The target is an acyltransferase from Halobacteria.

Target sequence: MTHRNADDKDLDTPSRTGVFVAQTETEREDAFSIRRTVFVEEQDVAEELEWDEHDEPDADATHLVAYDDGTVVGAARVRAYDEETAKIERVVVAADRRESGWGRRIMTTAEQEAEEMGFSKVILNAQIRVQPFYESLGYEAFGDEFMDAEIPHISMRKRL

Starting minibinder: LEGLSDEEAKKELLRRAKEAFRKVYEENKGNVDEILRKALEELKKFREEAKKYIKDPEIRFEFVNEARKALKAFRRALREAANQ

Here is the predicted structure of the unmutated complex.
């Protein structure tokens, strides 16, 4: 079952702070761990609804993981929506790190990744209660409010 | 590219995009940032080129996604080599 090599368990590297593209299985697992903590455990999203085909190892999505001195504090997922548009999904920040700038750091990195992959636009579905956060980053709402996992949402977009 | 079906054009454009990434690497060895910037420019050029030769929007989206996957793999390999 376990297929990790020694590099996945090397603990003598310095602890990291920042937002990174998850490139190792450990980094992917860390991103999934904080998503579980926030969406499944804190927000009561059903386990089977949180995970989808974009989380598969060979999927085209890019996963981001945020570390604060080695502690996992956030994640996001970036994938293609259409030829020129990326979709940013699954944006999370640990409860004890909210309002400390991590959400902005995660979104900045996600937008840079989208731009580096040639996307010119980004869309996302925001929970209504955090719509002002995304507006402060330059996103604008479009369309009608809708329910997703029993939480009100609105679609938002930004030109990169 | 003229005379090809949309599926044939997708395959040929993908082959050309991968070769373009390789050429960018060869011509800019030692400058990782320049290689990355120019490879992205090539992707954008091929995305525009695909509009000329792939008429079915779904097949064109498939081409762009495959080209992005190639660019992603190219970026990863380049960065791993640069860390040595």
């Amino acid at each position: 079952m376990t297929h990790r090599n020694a590099d996945d368990k090397d603990l003598d590297t310095p602890s990291r702070t920042g937002v990174f593209v998850a490139q190792t299985e450990t980094e992917r697992e860390d991103a999934f761990s904080i998503r579980r903590t926030v969406f499944v455990e804190e927000q009561d999203v059903a386990e089977e609804l949180e995970w989808d085909e974009h989380d598969e190892p060979d999927a085209d999505a890019t996963h981001l993981v945020a570390y604060d001195d080695g502690t996992v504090v956030g994640a996001a997922r970036v994938r293609a929506y259409d030829e020129e548009t990326a979709k940013i999904e699954r944006v999370v920040v640990a409860a004890d790190r909210r309002e400390s700038g991590w959400g902005r750091r995660i979104m900045t990195t996600a937008e840079q990744e989208a731009e580096e992959m040639g996307f010119s636009k980004v869309i996302l579905n925001a929970q209504i209660r955090v719509q002002p956060f995304y507006e402060s980053l330059g996103y604008e709402a479009f369309g009608d409010e809708f329910m997703d996992a029993e939480i009100p949402h609105i679609s938002m977009r930004k030109r990169l | 590219l003229e005379g090809l079906s949309d599926e044939e054009a997708k395959k040929e454009l993908l082959r050309r995009a991968k070769e373009a990434f390789r050429k960018v690497y060869e011509e800019n060895k030692g400058n990782v940032d320049e290689i990355l910037r120019k490879a992205l420019e090539e992707l954008k050029k091929f995305r525009e080129e695909a509009k000329k030769y792939i008429k079915d929007p779904e097949i064109r989206f498939e081409f762009v996604n495959e080209a992005r996957k190639a660019l992603k793999a190219f970026r990863r390999a380049l960065r791993e080599a640069a860390n040595q």

All structures and binding outcomes here come from a predictive model, not from measurement.

## Variant 1: L40→V and R75→A

Binder L40, on helix 2, rests against target E116 and M117. Binder R75, on helix 3, forms salt bridges with target E113 and E116 and also touches M117.

The variant scores below the starting design, which remains the reference. The model cannot place it reliably, so there are no new contacts to read. Both swaps shorten side chains facing the same target helix, and either could be responsible.

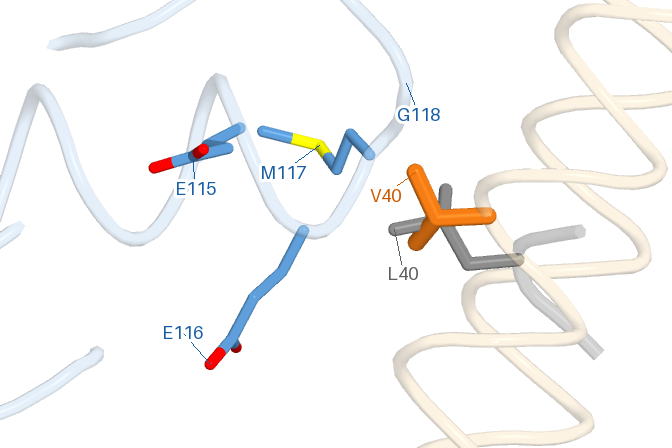
L40→V near target E116 and M117, with the old side chain gray, the new one orange and target residues blue. Each close-up shows one of several predicted models, with close polar atoms joined by dashes; the description keeps to bonds found in a majority of the models.

## Variant 2: R68→N and R75→Q

Two helix 3 arginines become neutral amides. R68 hydrogen-bonds to the target backbone at E83 and M117 and lies against F119, while R75 pairs with target E113 and E116.

Predicted affinity falls sharply, and no dependable binding mode emerges. Amides can still donate hydrogen bonds, but glutamine cannot form salt bridges, and a small polar asparagine may cover target F119 poorly.

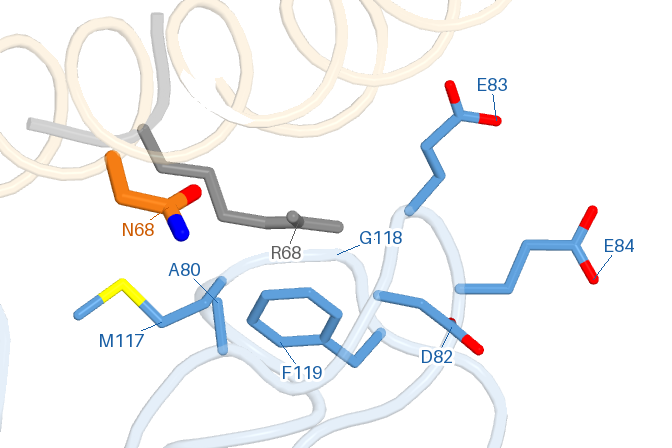
R68→N beside target E83, M117 and F119.

## Variant 3: R79→E

This swap reverses the charge of a helix 3 residue that makes a salt bridge with target E116.

The variant is less likely to bind, by the model, and its placement is uncertain. The likely problem is repulsion from putting a carboxylate beside an already acidic target helix. A charge reversal does not tell you whether the original salt bridge is needed.

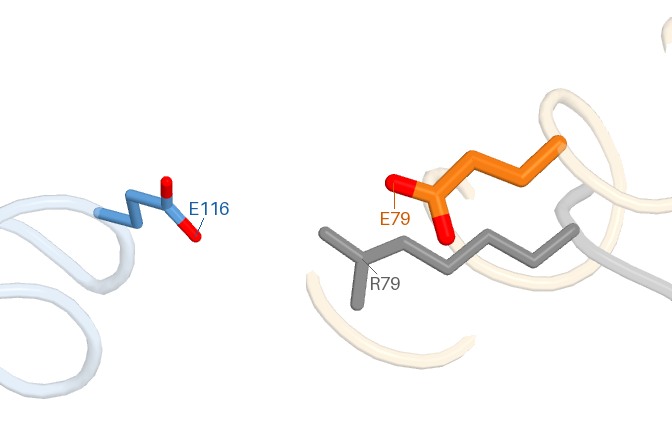
R79→E next to target E116.

## Variant 4: F61→S and R68→E

F61, on binder helix 3, lies across target A80, Y81, D82 and E83, where a strand runs into a loop. Binder R68 bonds to the backbone of target E83 and M117 and touches F119.

The modelled interface deteriorates badly, leaving no trustworthy complex. Serine offers little of the ring's packing surface, and glutamate would face backbone carbonyls and nearby acids. Both are plausible costs, and this variant cannot separate them.

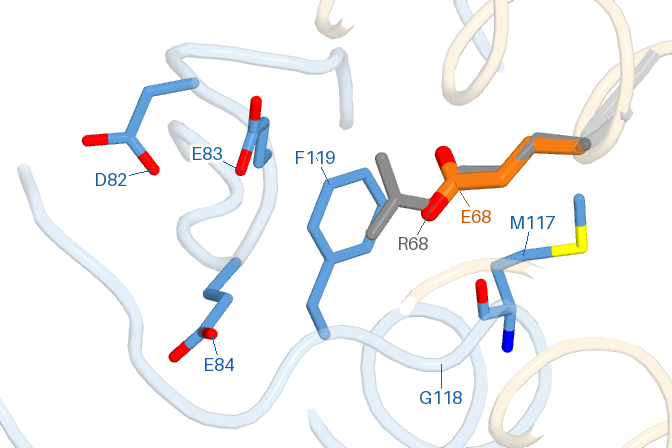
R68→E laid onto the reference pose, near target E83, M117 and F119.

## Variant 5: L43→A and L71→F

Binder L43, on helix 2, only grazes target M117 and G118, and L71, on helix 3, just brushes target E116.

The variant scores about level with the reference and is not kept. A43 has no consistent target contact, while F71 settles against M117. Elsewhere, binder L40 loses M117, R47 loses its backbone bond to target G118, and E48 no longer sits near the like-charged target E84. These gains and losses may cancel.

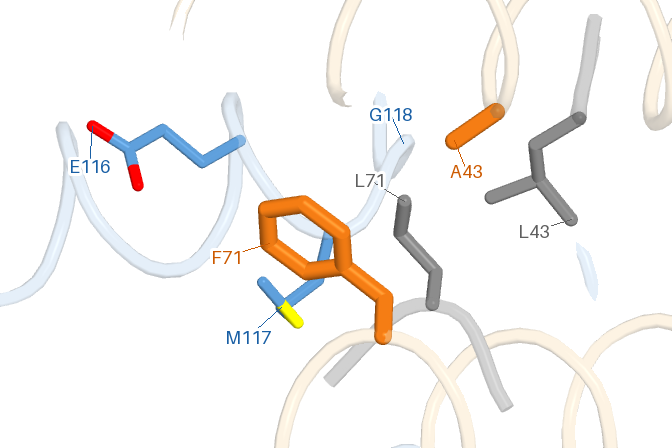
L71→F and L43→A around target E116, M117 and G118.

## Variant 6: R60→A and R75→I

On helix 3, R60 lies against target E83 and forms a salt bridge with it. Binder R75 bridges to target E113 and E116 and contacts M117.

The pair is predicted to destabilize the complex severely, and the model finds no convincing arrangement. Removing positive charges from two separate acidic patches probably costs more than these nonpolar side chains can return.

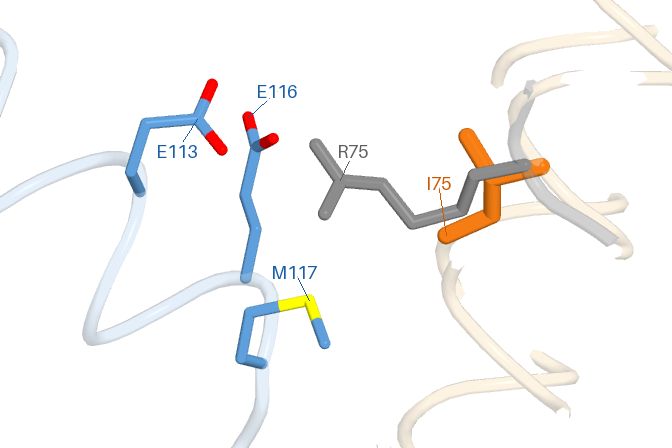
R75→I superimposed on the reference pose, with target E113, E116 and M117.

## Variant 7: R68→I

Here binder R68 changes alone. In the reference it touches target F119 and hydrogen-bonds to the backbone of E83 and M117.

Predicted affinity is essentially unchanged, so the reference keeps its arginine. I68 nestles against target M117 and F119. Meanwhile binder R47 leaves target G118, bonds to the backbone of E83 and M117, and contacts F119. Binder L40 loses its contact with target M117, and binder K69 with target D60. Isoleucine seems to be tolerated because it supplies hydrophobic packing while another arginine takes over the hydrogen bonds.

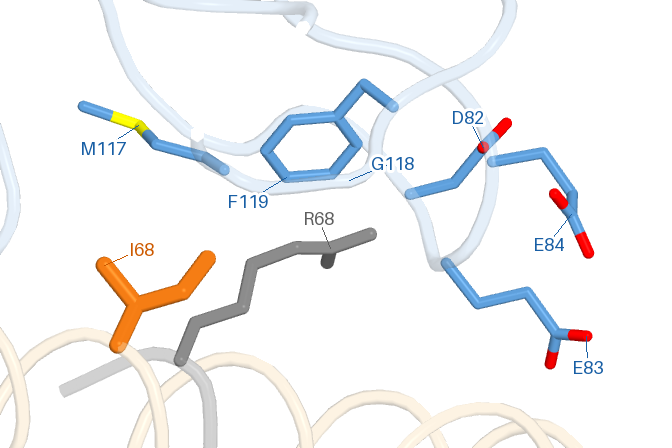
R68→I with target E83, M117 and F119.

## Variant 8: K51→R and R79→Y

Both binder residues make salt bridges: K51 on helix 2 with target E84, and R79 on helix 3 with target E116.

The variant scores above the reference and replaces it. R51 now bridges to both target E83 and E84, Y79 only skims target Q23, and binder K69 gains a backbone hydrogen bond to target D58. Arginine's broad guanidinium group suits two adjacent carboxylates, which may explain the gain, though neither swap is tested alone. The salt bridge from position 79 is dispensable in this combination.

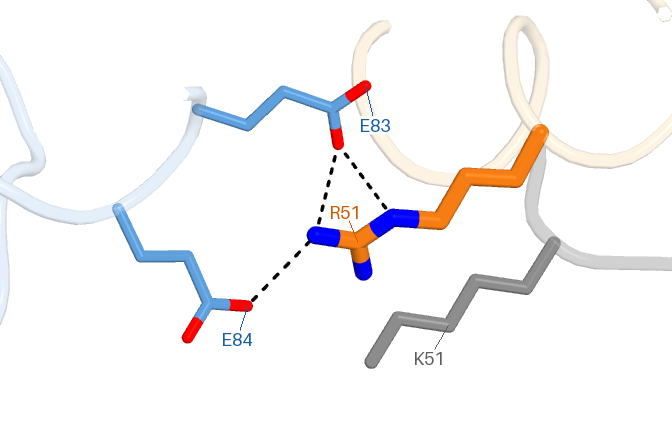
K51→R beside target E83 and E84.

## Variant 9: R51→H and F61→E

In the new reference, binder R51 pairs with target E83 and E84, and binder F61 covers target A80, Y81 and D82.

By the model, this variant is far less likely to bind, and it has no reliable pose. Histidine is shorter than arginine and mostly neutral, while glutamate replaces an aromatic ring with negative charge near target D82. Both probably suit this acidic stretch poorly.

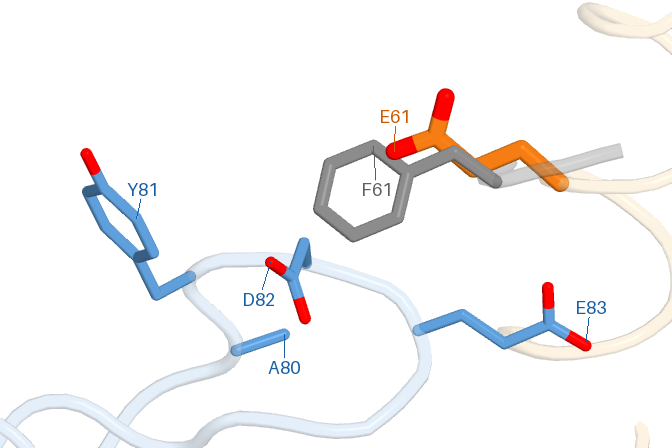
F61→E by target A80, Y81, D82 and E83.

## Variant 10: R68→K and R76→K

Binder R68 still contacts target F119 and the backbone of E83 and M117. R76, further along helix 3, makes only glancing contact with target Q23.

Predicted affinity drops steeply, with no credible complex to inspect. Both swaps preserve charge, so charge alone is not enough. Lysine at 68 may offer neither arginine's multiple hydrogen bonds nor isoleucine's compact nonpolar packing, although a contribution from position 76 cannot be excluded.

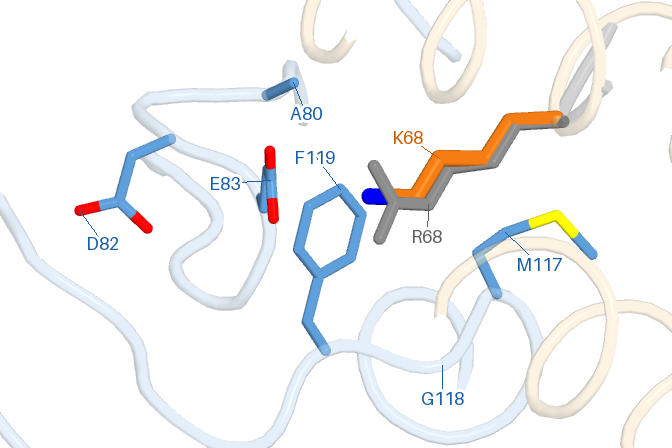
R68→K placed on the reference pose, near target E83, M117 and F119.

## Variant 11: K72→N

From binder helix 3, K72 hydrogen-bonds to target T62 and the backbone of D60, and leans on M117.

This single swap scores far below the reference, and the model no longer settles on a pose. Asparagine probably lacks the reach to lay a hydrocarbon stem along M117 while delivering a polar tip to the other two residues. It also removes a positive charge from acidic surroundings.

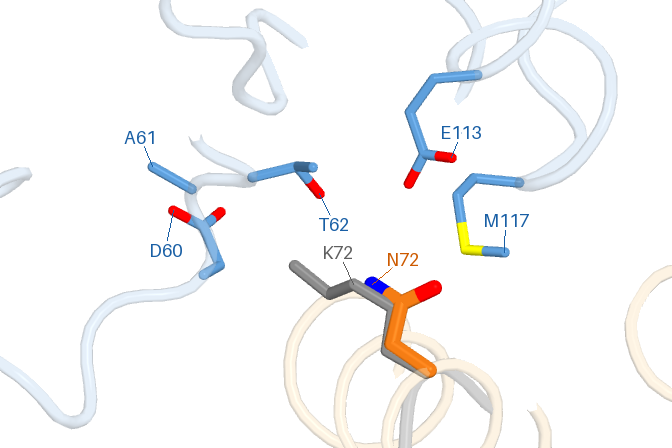
K72→N overlaid on the reference pose, with target D60, T62 and M117.

## Variant 12: K69→Y and K72→A

K69, on helix 3, bonds to the backbone of target D58 and rests against D60. One turn along, K72 engages target D60, T62 and M117.

The swaps are predicted to destabilize the complex greatly, and its geometry becomes uncertain. Given variant 11, losing K72 could be sufficient, so this says little about tyrosine at 69.

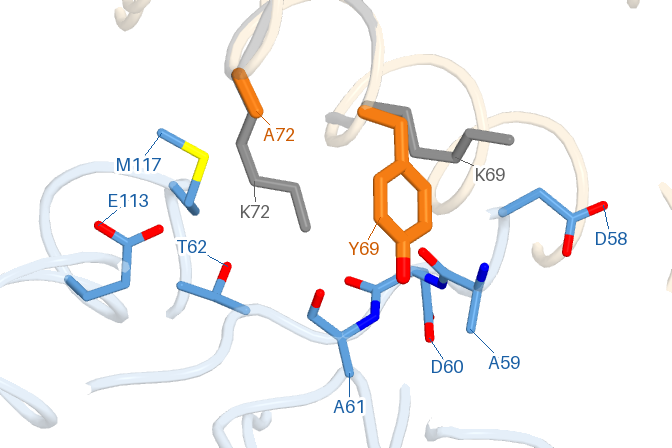
K72→A and K69→Y laid onto the reference pose, near target D58, D60, T62 and M117.

## Variant 13: V64→I

V64 sits on binder helix 3 between F61 and R68, without any persistent target contact.

Predicted affinity rises, and I64 joins the reference. The isoleucine just reaches target E83. Its extra carbon may fill a small gap, but so light a contact does not fully explain the gain.

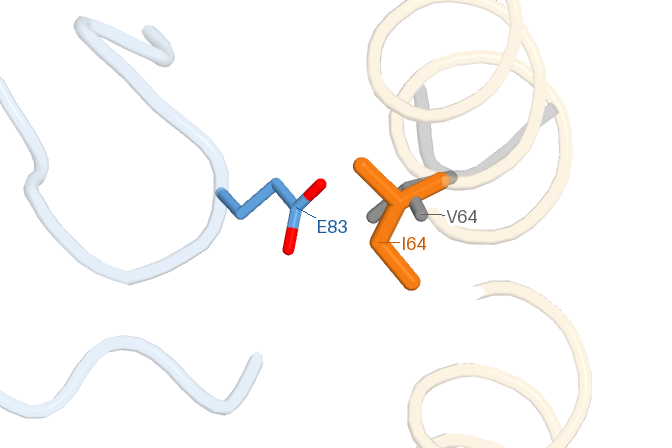
V64→I next to target E83.

## Variant 14: A17→V and R47→Q

A17, on binder helix 1, makes no regular contact with the target. R47, on helix 2, hydrogen-bonds to the backbone of target G118.

The modelled interface improves, and both swaps carry forward. Q47 bonds to the backbone of target E83 instead, while V17 stays out of the interface. Glutamine may fit better beside that loop, or valine may firm up the binder's own fold. The contacts do not settle which.

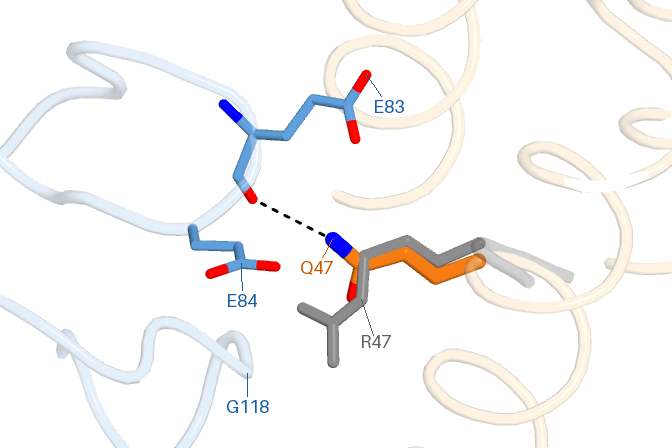
R47→Q among target E83, E84 and G118.

## Variant 15: E66→Q and L71→A

Both positions are on binder helix 3. E66 has no lasting target contact, whereas L71 in the current reference presses against target M117.

The variant scores far below the reference and cannot be placed with confidence. Lost hydrophobic packing at 71 is the more obvious suspect, though the charge at 66 changes too.

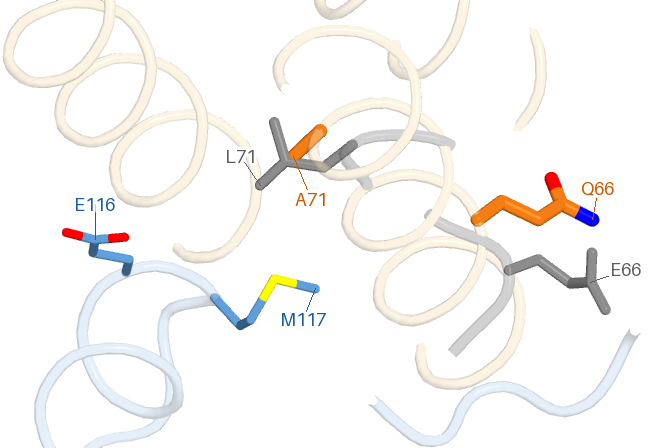
L71→A and E66→Q, shown with target E116 and M117.

## Variant 16: L71→A

Binder L71, the neighbour of target M117, is now shortened with E66 left in place.

Predicted affinity again falls heavily, with no dependable pose. This swap is therefore sufficient for a large loss without E66→Q. Since phenylalanine is tolerated in variant 5, albeit in an earlier background and alongside L43→A, the position appears to need hydrophobic bulk.

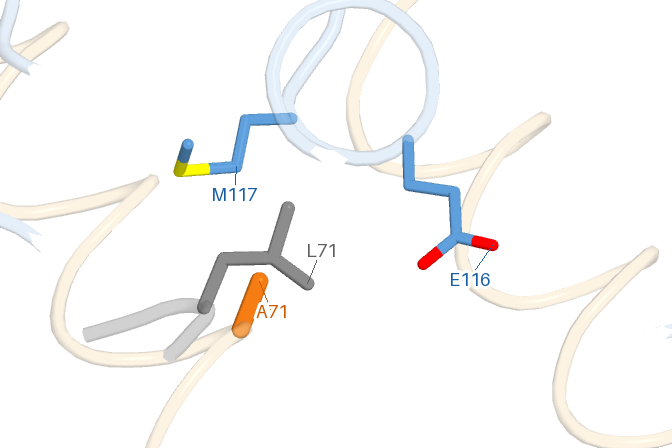
L71→A near target E116 and M117.

## What the predictions favor

The best design is variant 14, which carries A17→V, R47→Q, K51→R, V64→I and R79→Y. It scores far above the starting design, and its interface is modelled with confidence.

Final sequence: LEGLSDEEAKKELLRRVKEAFRKVYEENKGNVDEILRKALEELKKFQEEARKYIKDPEIRFEFINEARKALKAFRRALYEAANQ

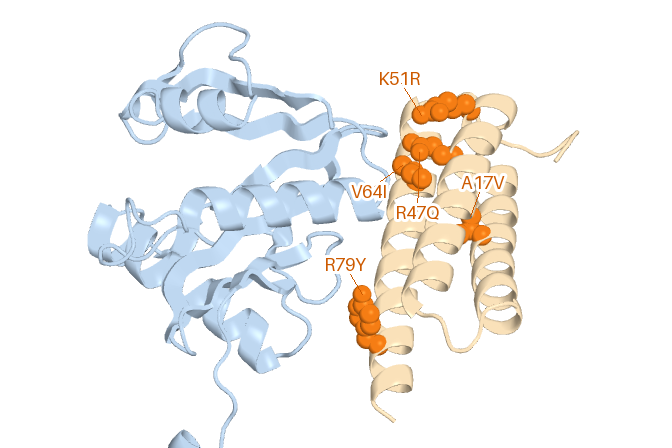
The whole final complex, with the target pale blue, the binder pale orange and side chains that differ from the start as orange spheres.

The predictions favor long, positively charged binder side chains facing this acidic surface: R51 and R60 at the target's E83/E84 loop, R75 at target E113 and E116, and K72 reaching target D60 and T62. K72 has support from a single swap, while the evidence for those arginines comes from paired swaps.

They also favor hydrophobic packing among the charges, with a bulky residue at binder 71 against target M117, F61 over the target's A80 to D82 strand, and isoleucine rather than valine at 64. Binder position 68 accepts arginine for backbone hydrogen bonds, or isoleucine in a design where R47 can take them over. The best design has Q47 bonding to the E83 backbone, so that tolerance may not transfer.

By the model, the things to avoid are shortening binder 71 or 72, placing acids at 79 and probably at 61 or 68, stripping the charge from 75, and assuming that lysine can stand in for arginine.